Mutating an antibody against a bacterial HEAT repeat protein

The target is a bacterial HEAT repeat domain-containing protein, possibly a single domain of it. The site is mostly helical, with some loop residues, and the binder is an antibody Fv.

Target sequence: MLFGSKEGKIASLIKKGKWEVLSKKYLNADSDTKIILARECAKANDPGVNSLLSTLLRDPDPKVQMEAVKALAVTGKDHEVAQLQWLLEHVPDNNQELKEAIEHAIGNCRGRR

Starting design: VH: QVQLVQSGAEVKKPGASVKVSCKASGYTFTEYYINWVRQAPGQGLEWMGEIRPKSGKTYYDEKFQGRVTMTRDTSISTAYMELSRLRSDDTAVYYCAREYPYYSGGFDYWGQGTTVTVSS VL: DIQMTQSPSFLSASVGDRVTITCRASQSIGYFLAWYQQKPEKAPKRLIYKAFFLTSGVPSRFSGSGSGTEFTLTISSLQPEDFATYYCQQEANRPFTFGQGTKLEIK

Here is the predicted structure of the unmutated complex.
Amino acid sequence: MLFGSKEGKIASLIKKGKWEVLSKKYLNADSDTKIILARECAKANDPGVNSLLSTLLRDPDPKVQMEAVKALAVTGKDHEVAQLQWLLEHVPDNNQELKEAIEHAIGNCRGRR
Amino acid sequence: QVQLVQSGAEVKKPGASVKVSCKASGYTFTEYYINWVRQAPGQGLEWMGEIRPKSGKTYYDEKFQGRVTMTRDTSISTAYMELSRLRSDDTAVYYCAREYPYYSGGFDYWGQGTTVTVSS
Amino acid sequence: DIQMTQSPSFLSASVGDRVTITCRASQSIGYFLAWYQQKPEKAPKRLIYKAFFLTSGVPSRFSGSGSGTEFTLTISSLQPEDFATYYCQQEANRPFTFGQGTKLEIK
């Protein structure tokens, strides 16, 4: 139990389904915080995380983008495929690692129906 | 400091074409997308399409497909929208607007608008 | 296409009033919603992005809320300069459609 940690606070809000609180506190926070948000979303068994994760795909920081992609590879479903394809359109040609992660996540989302 | 400055008002007859320009300054033109939005008199905003200045890639609303062409000249930081086979219901103010591609924030800066009047 | 429906279309209010404008999407758009203010014969100005976040320089009396299909713009205490037309816009899927607008008039 991580009292007072950012991870612990985020995990508690996810467990309680406090989606608007999560959004207002964290979607425009610094990159390290958004990375923690993506990682905590990936641990959840709640489809409510996918709107948060889809929004993080559009973050300007490619490290945040990568963590959101990795999380959606675990949690995403068919609805999130379009948002992953949006990011794939925007990835610079020299970031092959991110492109491959996106393609992997799309495959997982389509298989998960 | 960011500015989008559009070309002046146009009066056209049905069947003609119009080409509106949008000159960007105060930022790196190829890092942002340009969207075109129109507004008929007394009506709401209507998205027409987007151009990605770096690649020249375009996406158009289906209702304008075949009549609209969006281009750019990166050497002068200018985007263009050409609408052909004009009809009276194309009378509108035409706006260019900037979109940051990694950012789901809508359109942060707009041109001043170009009035296009189509009348017989 | 995702349809955006604003409510109300017209709103009459006094300086100092609290005003709420709603925007409904025909399908889920997550948080991909922006709010714009447009004054007569001027280009729209972005007020809010990602459903909640104020554009730099926008007064704190403006706030956004909502997700999925239902969104609100709130003005906590109307000022004379707030009388304008307000539009929502989704950016989840092309075409990036706007609501029909809400004209806010002085009473």
């Amino acid at each position: 139990m991580l009292f007072g940690s950012k991870e612990g606070k985020i995990a508690s809000l996810i467990k309680k389904g406090k989606w608007e609180v999560l959004s207002k506190k964290y979607l425009n926070a610094d990159s390290d915080t958004k990375i923690i948000l993506a990682r905590e979303c990936a641990k959840a068994n709640d489809p409510g995380v996918n709107s948060l994760l889809s929004t993080l795909l559009r973050d300007p920081d490619p490290k945040v983008q990568m963590e959101a992609v990795k999380a959606l590879a675990v949690t995403g479903k068919d609805h999130e495929v379009a948002q992953l394809q949006w990011l794939l359109e925007h990835v610079p040609d020299n970031n092959q690692e991110l492109k491959e992660a996106i393609e992997h996540a799309i495959g997982n989302c389509r298989g998960r129906r | 400091q960011v500015q989008l400055v559009q070309s002046g008002a146009e009066v056209k007859k049905p069947g003609a074409s119009v080409k509106v320009s949008c000159k960007a300054s105060g930022y790196t033109f190829t890092e942002y997308y340009i969207n075109w939005v129109r507004q008929a008199p007394g009506q709401g905003l209507e998205w027409m399409g987007e151009i990605r200045p770096k690649s020249g890639k375009t996406y158009y609303d289906e209702k304008f497909q075949g009549r609209v062409t969006m281009t750019r000249d990166t050497s002068i930081s200018t985007a263009y929208m050409e609408l052909s086979r004009l009809r009276s219901d194309d009378t509108a103010v035409y706006y260019c607007a900037r979109e940051y591609p990694y950012y789901s924030g809508g359109f942060d800066y707009w041109g001043q608008g170009t009035t296009v009047t189509v009348s017989s | 296409d995702i349809q955006m429906t604003q409510s109300p279309s017209f709103l009459s209010a006094s300086v100092g009033d609290r005003v709420t404008i709603t925007c409904r999407a025909s399908q889920s758009i997550g948080y991909f919603l922006a709010w714009y203010q447009q004054k007569p014969e001027k280009a729209p100005k972005r007020l809010i992005y990602k459903a909640f976040f104020l554009t730099s320089g926008v007064p704190s009396r403006f706030s956004g809320s909502g997700s999925g299909t239902e969104f609100t713009l709130t003005i906590s205490s109307l000022q004379p300069e707030d009388f304008a037309t307000y539009y929502c816009q989704q950016e989840a899927n092309r075409p990036f459609t706007f609501g029909q607008g809400t004209k806010l008039e002085i009473k």

Structures are computed rather than measured, as is every verdict on whether a mutation strengthens, weakens or maintains binding. Binder residues are marked HC (heavy chain) or LC (light chain), and unmarked residues are the target's. Numbering is sequential along each chain. Each variant is built on and compared with the incumbent, the best design so far.

What does F to Q at LC position 32 do?

Prediction: The variant underperforms badly in silico. Phenylalanine rests against T55, R58 and Q83, whereas with glutamine the antibody cannot be reliably placed. The flat ring probably supplies a surface that a flexible amide cannot.

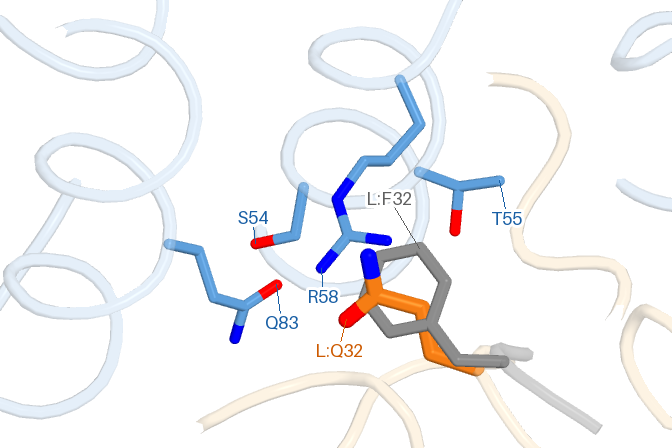
F to Q at LC 32 near T55, R58 and Q83, with the old side chain gray, the new orange and target residues blue. Only one of the repeated predictions is pictured each time, with dashes for its possible hydrogen bonds; the text follows the consensus of the predictions, so the two can differ.

What about Y to L at HC position 102 with K to D at LC position 50?

Prediction: This pair greatly underperforms. The tyrosine contacts and hydrogen-bonds to both the D59–P60 loop and H90, while the lysine grazes L27 and N28. The variant's placement is uncertain, and neither mutation can be singled out.

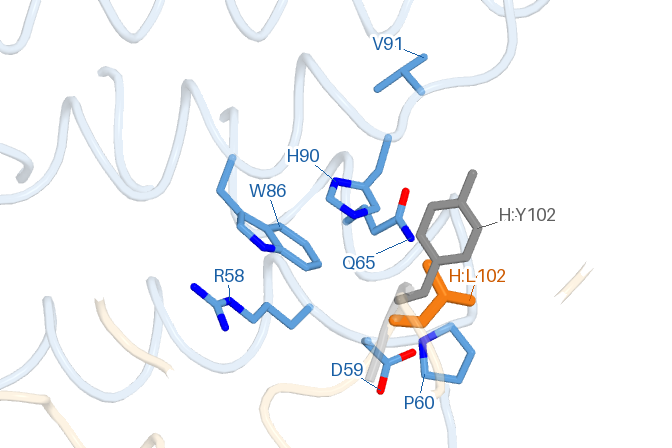
Y to L at HC 102, overlaid on the earlier pose near P60 and H90.

How does F to N at LC position 32 fare?

Prediction: It underperforms by a wide margin. No dependable arrangement replaces the ring's contacts with T55, R58 and Q83, again suggesting that an amide is a poor substitute.

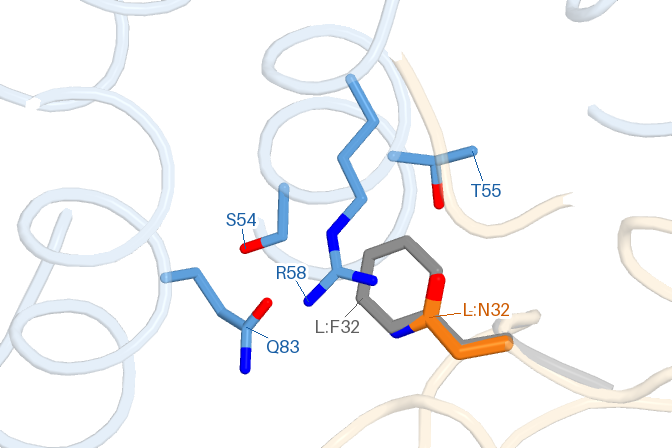
F to N at LC 32, overlaid on the earlier pose near T55 and R58.

And Y to D at LC position 31?

Prediction: Aspartate underperforms severely. Tyrosine hydrogen-bonds to S23 and lies against L27, S51 and L52; without it, the modelled complex is uncertain. A short, charged side chain probably suits those leucines poorly.

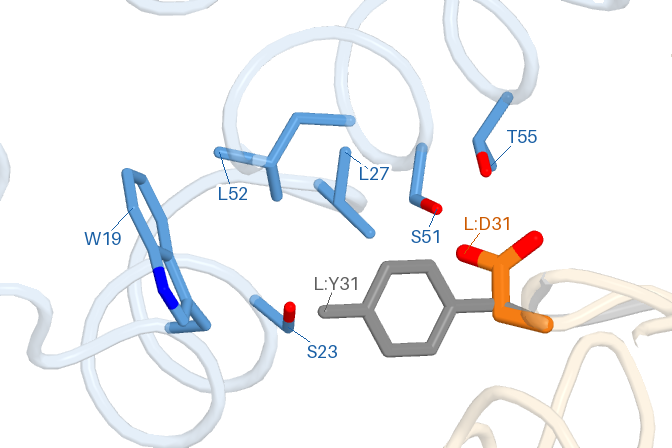
Y to D at LC 31, overlaid on the earlier pose near S23, L27 and L52.

What follows from F to H at LC position 52?

Prediction: The variant far outperforms the starting design in silico and becomes the incumbent. Histidine keeps phenylalanine's contacts with E20 and K24 and hydrogen-bonds to S23, which loses its bond to LC Y31. A polar ring seems to suit this polar patch.

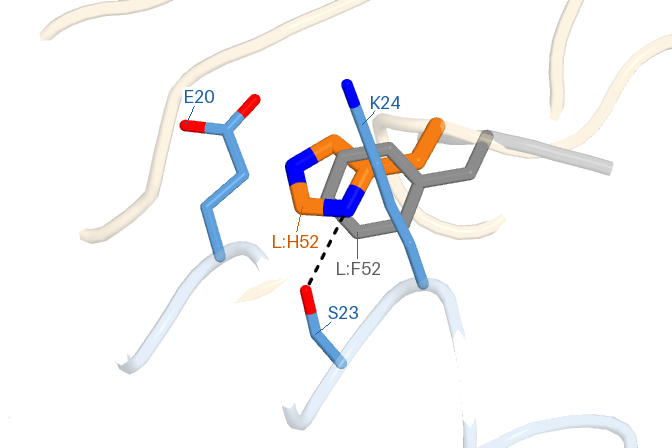
F to H at LC 52, beside E20, S23 and K24.

What happens with G to A at LC position 30?

Prediction: It roughly ties with the incumbent and is not kept. Alanine firms up a glancing contact with S51, LC Y31 reaches T55, and LC N93 bonds to Q83. HC Y102 loses its bond to the H90 backbone, perhaps offsetting these gains.

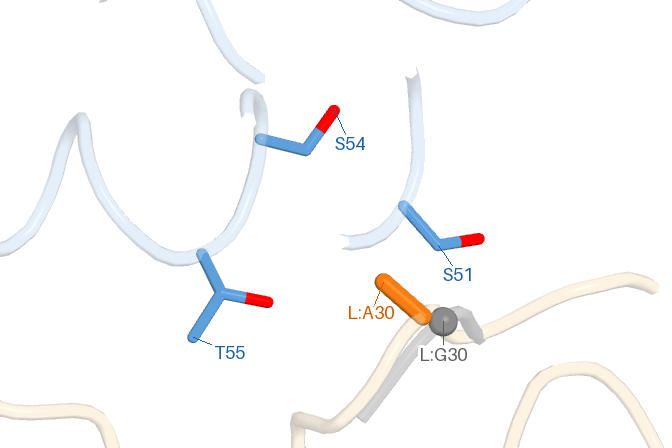
G to A at LC 30, beside S51, S54 and T55.

How does H to Q at LC position 52 compare?

Prediction: Glutamine underperforms. It preserves the S23 hydrogen bond and K24 contact but loses E20, so histidine's ring shape likely matters alongside its polarity.

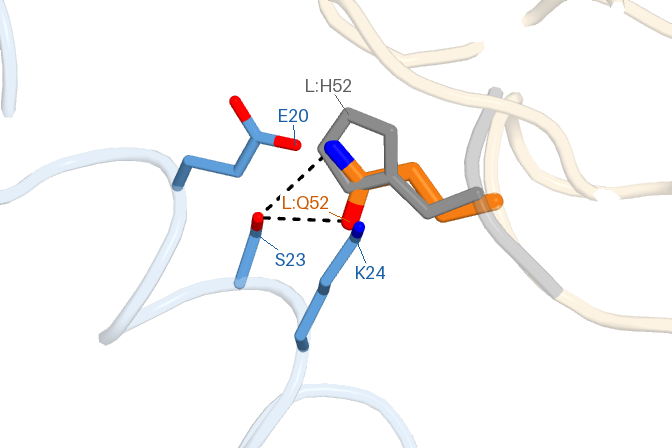
H to Q at LC 52, with E20, S23 and K24.

What about Y to K at HC position 102?

Prediction: The variant underperforms heavily in silico. Tyrosine's contacts with P60 and H90 give way to an unreliable placement. Lysine presumably lacks the broad face that fits against those rings.

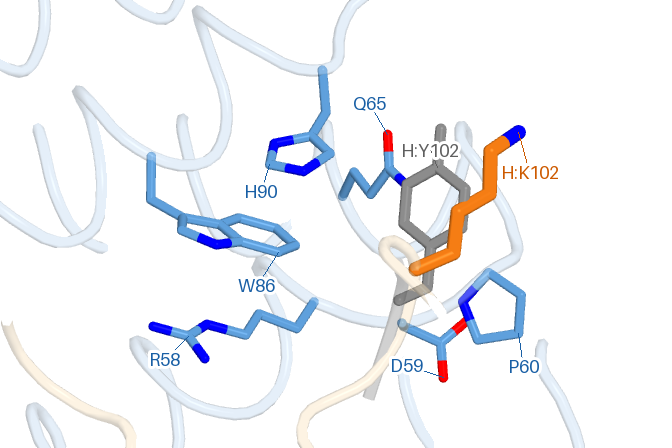
Y to K at HC 102, near P60, W86 and H90.

What do Y to W at HC position 33 and S to T at HC position 104 do?

Prediction: Together they underperform. Tryptophan still meets H90 but lacks tyrosine's hydrogen bond to it, and threonine only skims R58, to which serine bonds. Either loss could be responsible.

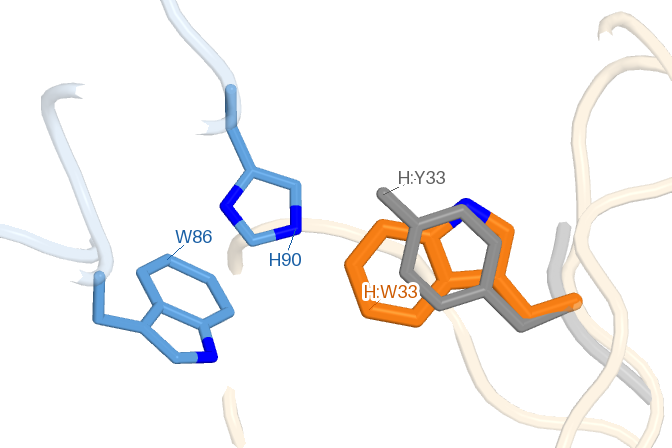
Y to W at HC 33, beside W86 and H90.

And Y to G at HC position 103?

Prediction: Glycine outperforms the incumbent and is carried forward. Tyrosine's P60 contact is exchanged for a faint one with R58, HC R52 settles against H90, and HC Y102 loses its bond to the H90 backbone. These contacts do not readily explain the gain; added loop flexibility might.

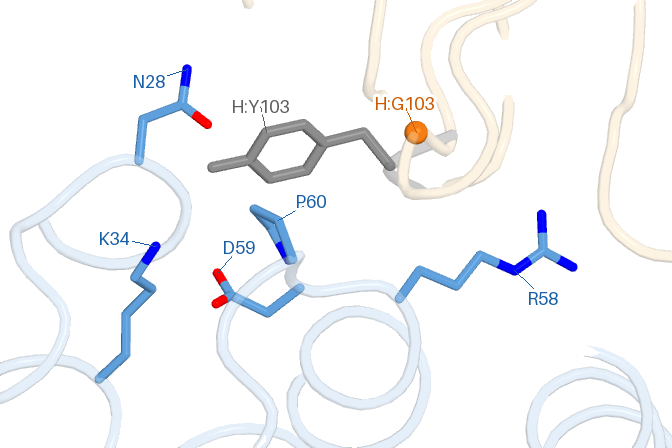
Y to G at HC 103, near R58, D59 and P60.

How do F to I at LC position 32 and Y to N at LC position 49 fare?

Prediction: They underperform sharply. Phenylalanine covers S54, T55, R58 and Q83, but isoleucine keeps only R58, and asparagine drops tyrosine's marginal N28 contact. Although LC Y31 gains bonds to W19 and T55, lost ring coverage plausibly dominates; the mutations' effects are not separated.

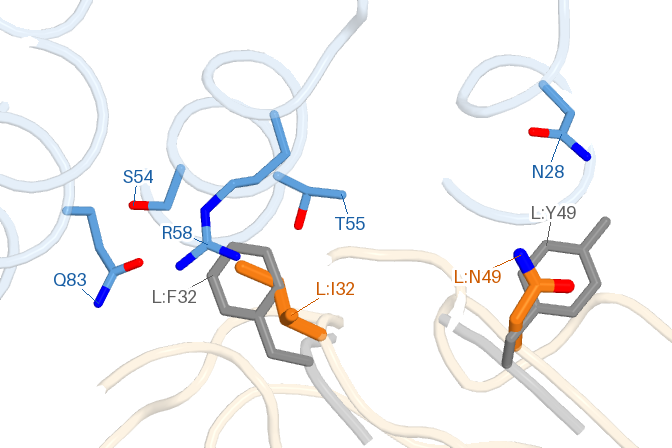
F to I at LC 32 and Y to N at LC 49, with N28, T55 and R58.

What comes of Y to G at LC position 31 with Y to F at LC position 49?

Prediction: The combination greatly underperforms. Glycine removes the ring spanning S23, L27, S51 and L52, and no trustworthy complex emerges. LC Y49 merely brushes N28, making the glycine the likelier, though unproven, cause.

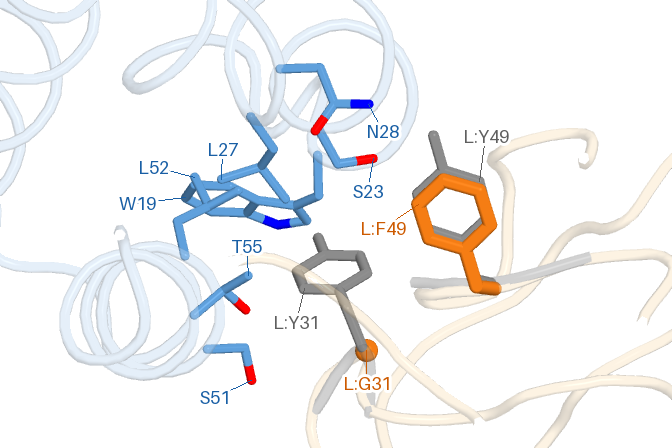
Y to G at LC 31 and Y to F at LC 49, overlaid on the earlier pose near L27, N28 and L52.

What does R to N at LC position 94 do?

Prediction: In silico, it underperforms. Arginine forms a salt bridge with E89, while the shorter, neutral asparagine holds no lasting contact. A restored bond from HC Y102 to the H90 backbone apparently cannot compensate.

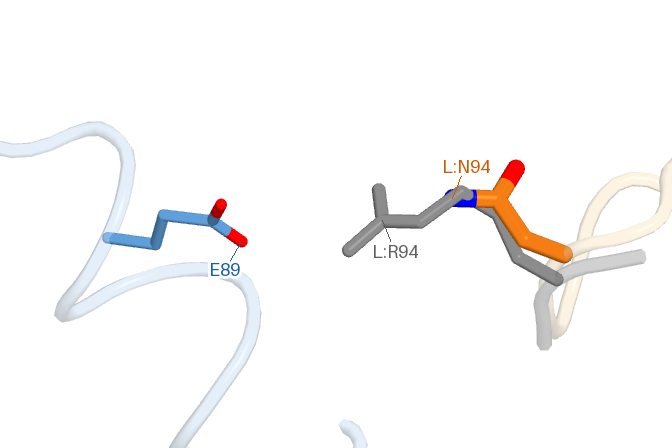
R to N at LC 94, beside E89.

And S to D at HC position 104 with R to Y at LC position 94?

Prediction: This variant also underperforms. Serine's faint R58 contact and the E89 salt bridge disappear, though HC Y102 and HC G103 gain bonds to the target backbone. The result is consistent with a useful salt bridge, without isolating it.

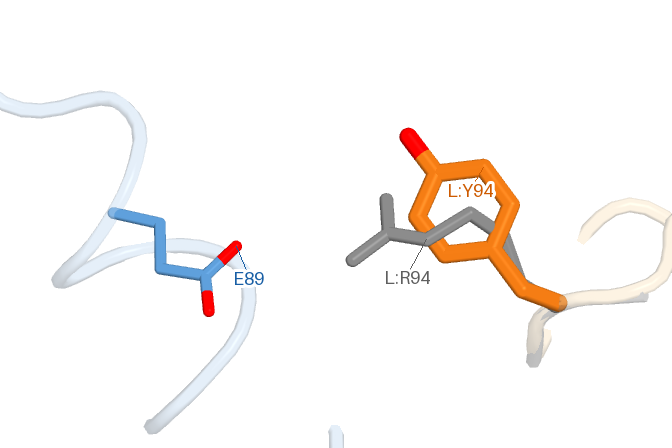
R to Y at LC 94, beside E89.

How does F to E at LC position 53 compare?

Prediction: Glutamate underperforms markedly, far behind the incumbent. Phenylalanine lies across K24, L27 and N28, whereas glutamate contacts and hydrogen-bonds to N28 alone. LC H52 also loses E20. The ring's nonpolar coverage appears more valuable than the new bond.

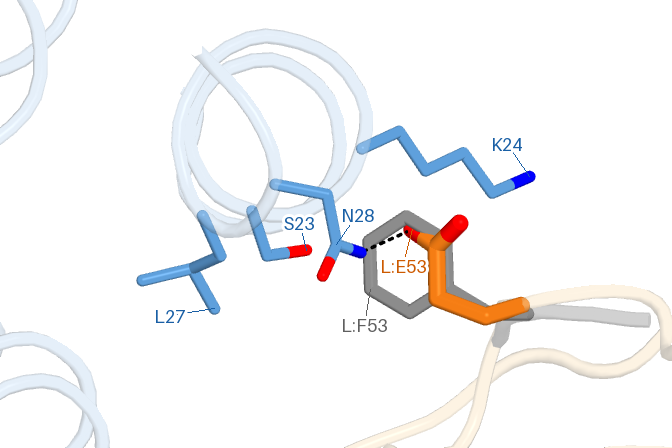
F to E at LC 53, near K24, L27 and N28.

What about F to N at LC position 53?

Prediction: It too underperforms by a wide margin. Asparagine bonds to N28 but abandons K24 and L27. Since it is neutral, the missing ring is a likelier shared explanation than charge.

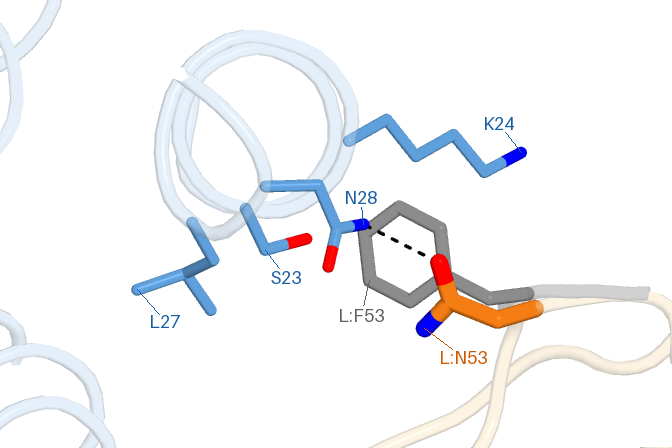
F to N at LC 53, near K24, L27 and N28.

What happens with F to L at LC position 96?

Prediction: The variant outperforms the incumbent and replaces it. Phenylalanine has no persistent target contact, and leucine only grazes W86. However, HC Y102 gains Q65 contact and a backbone hydrogen bond to W86, which LC R94 now also touches. The smaller side chain may let its neighbours settle closer.

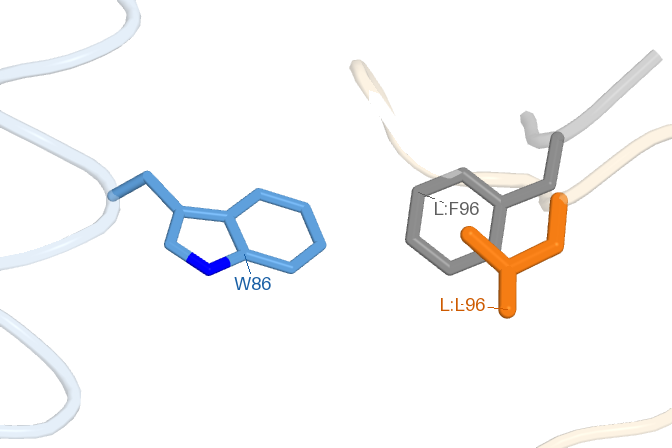
F to L at LC 96, beside W86.

What do Y to W at HC position 102 and G to I at HC position 105 do?

Prediction: The pair outperforms the incumbent in silico, and both are kept. Tryptophan retains tyrosine's contacts with R58, P60, Q65, L87 and H90, adds D59, and leans on W86 instead of hydrogen-bonding to it. Elsewhere, HC Y33 gains a bond to H90 and LC K50 meets T55, while HC R52 loses its bond to the E89 backbone and HC S104 leaves R58. HC position 105 has no stable contact before or after, so the larger ring is a plausible cause, but isoleucine could help by shaping the loop.

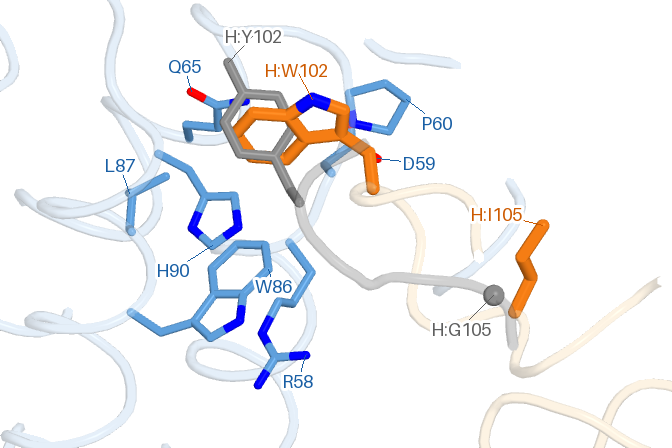
Y to W at HC 102 and G to I at HC 105, with P60, W86, L87 and H90.

This variant is the best overall and far outperforms the start in silico, with a confidently predicted interface. It carries HC W102, HC G103, HC I105, LC H52 and LC L96.

Final design: VH: QVQLVQSGAEVKKPGASVKVSCKASGYTFTEYYINWVRQAPGQGLEWMGEIRPKSGKTYYDEKFQGRVTMTRDTSISTAYMELSRLRSDDTAVYYCAREYPWGSIGFDYWGQGTTVTVSS VL: DIQMTQSPSFLSASVGDRVTITCRASQSIGYFLAWYQQKPEKAPKRLIYKAHFLTSGVPSRFSGSGSGTEFTLTISSLQPEDFATYYCQQEANRPLTFGQGTKLEIK

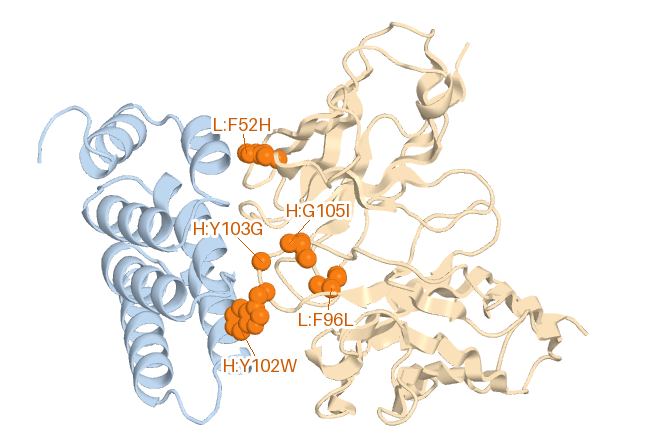
The final complex, with the target pale blue, the binder pale orange and side chains differing from the start as orange spheres.

What does this target want from a binder?

The predictions favor aromatic rings at the main contacts: LC Y31 against L27 and L52, LC F32 across T55, R58 and Q83, LC F53 over K24, L27 and N28, and HC W102 between P60 and H90. Around these, they favor matched polar partners, with LC H52 bonding to S23, HC Y33 to H90, and positively charged LC R94 pairing with E89. Smaller residues are preferred at HC 103 and LC 96, while HC I105 is supported only alongside HC W102. They disfavor trading the main rings for small, flexible or charged side chains, even for a new hydrogen bond, and giving up the LC R94 salt bridge.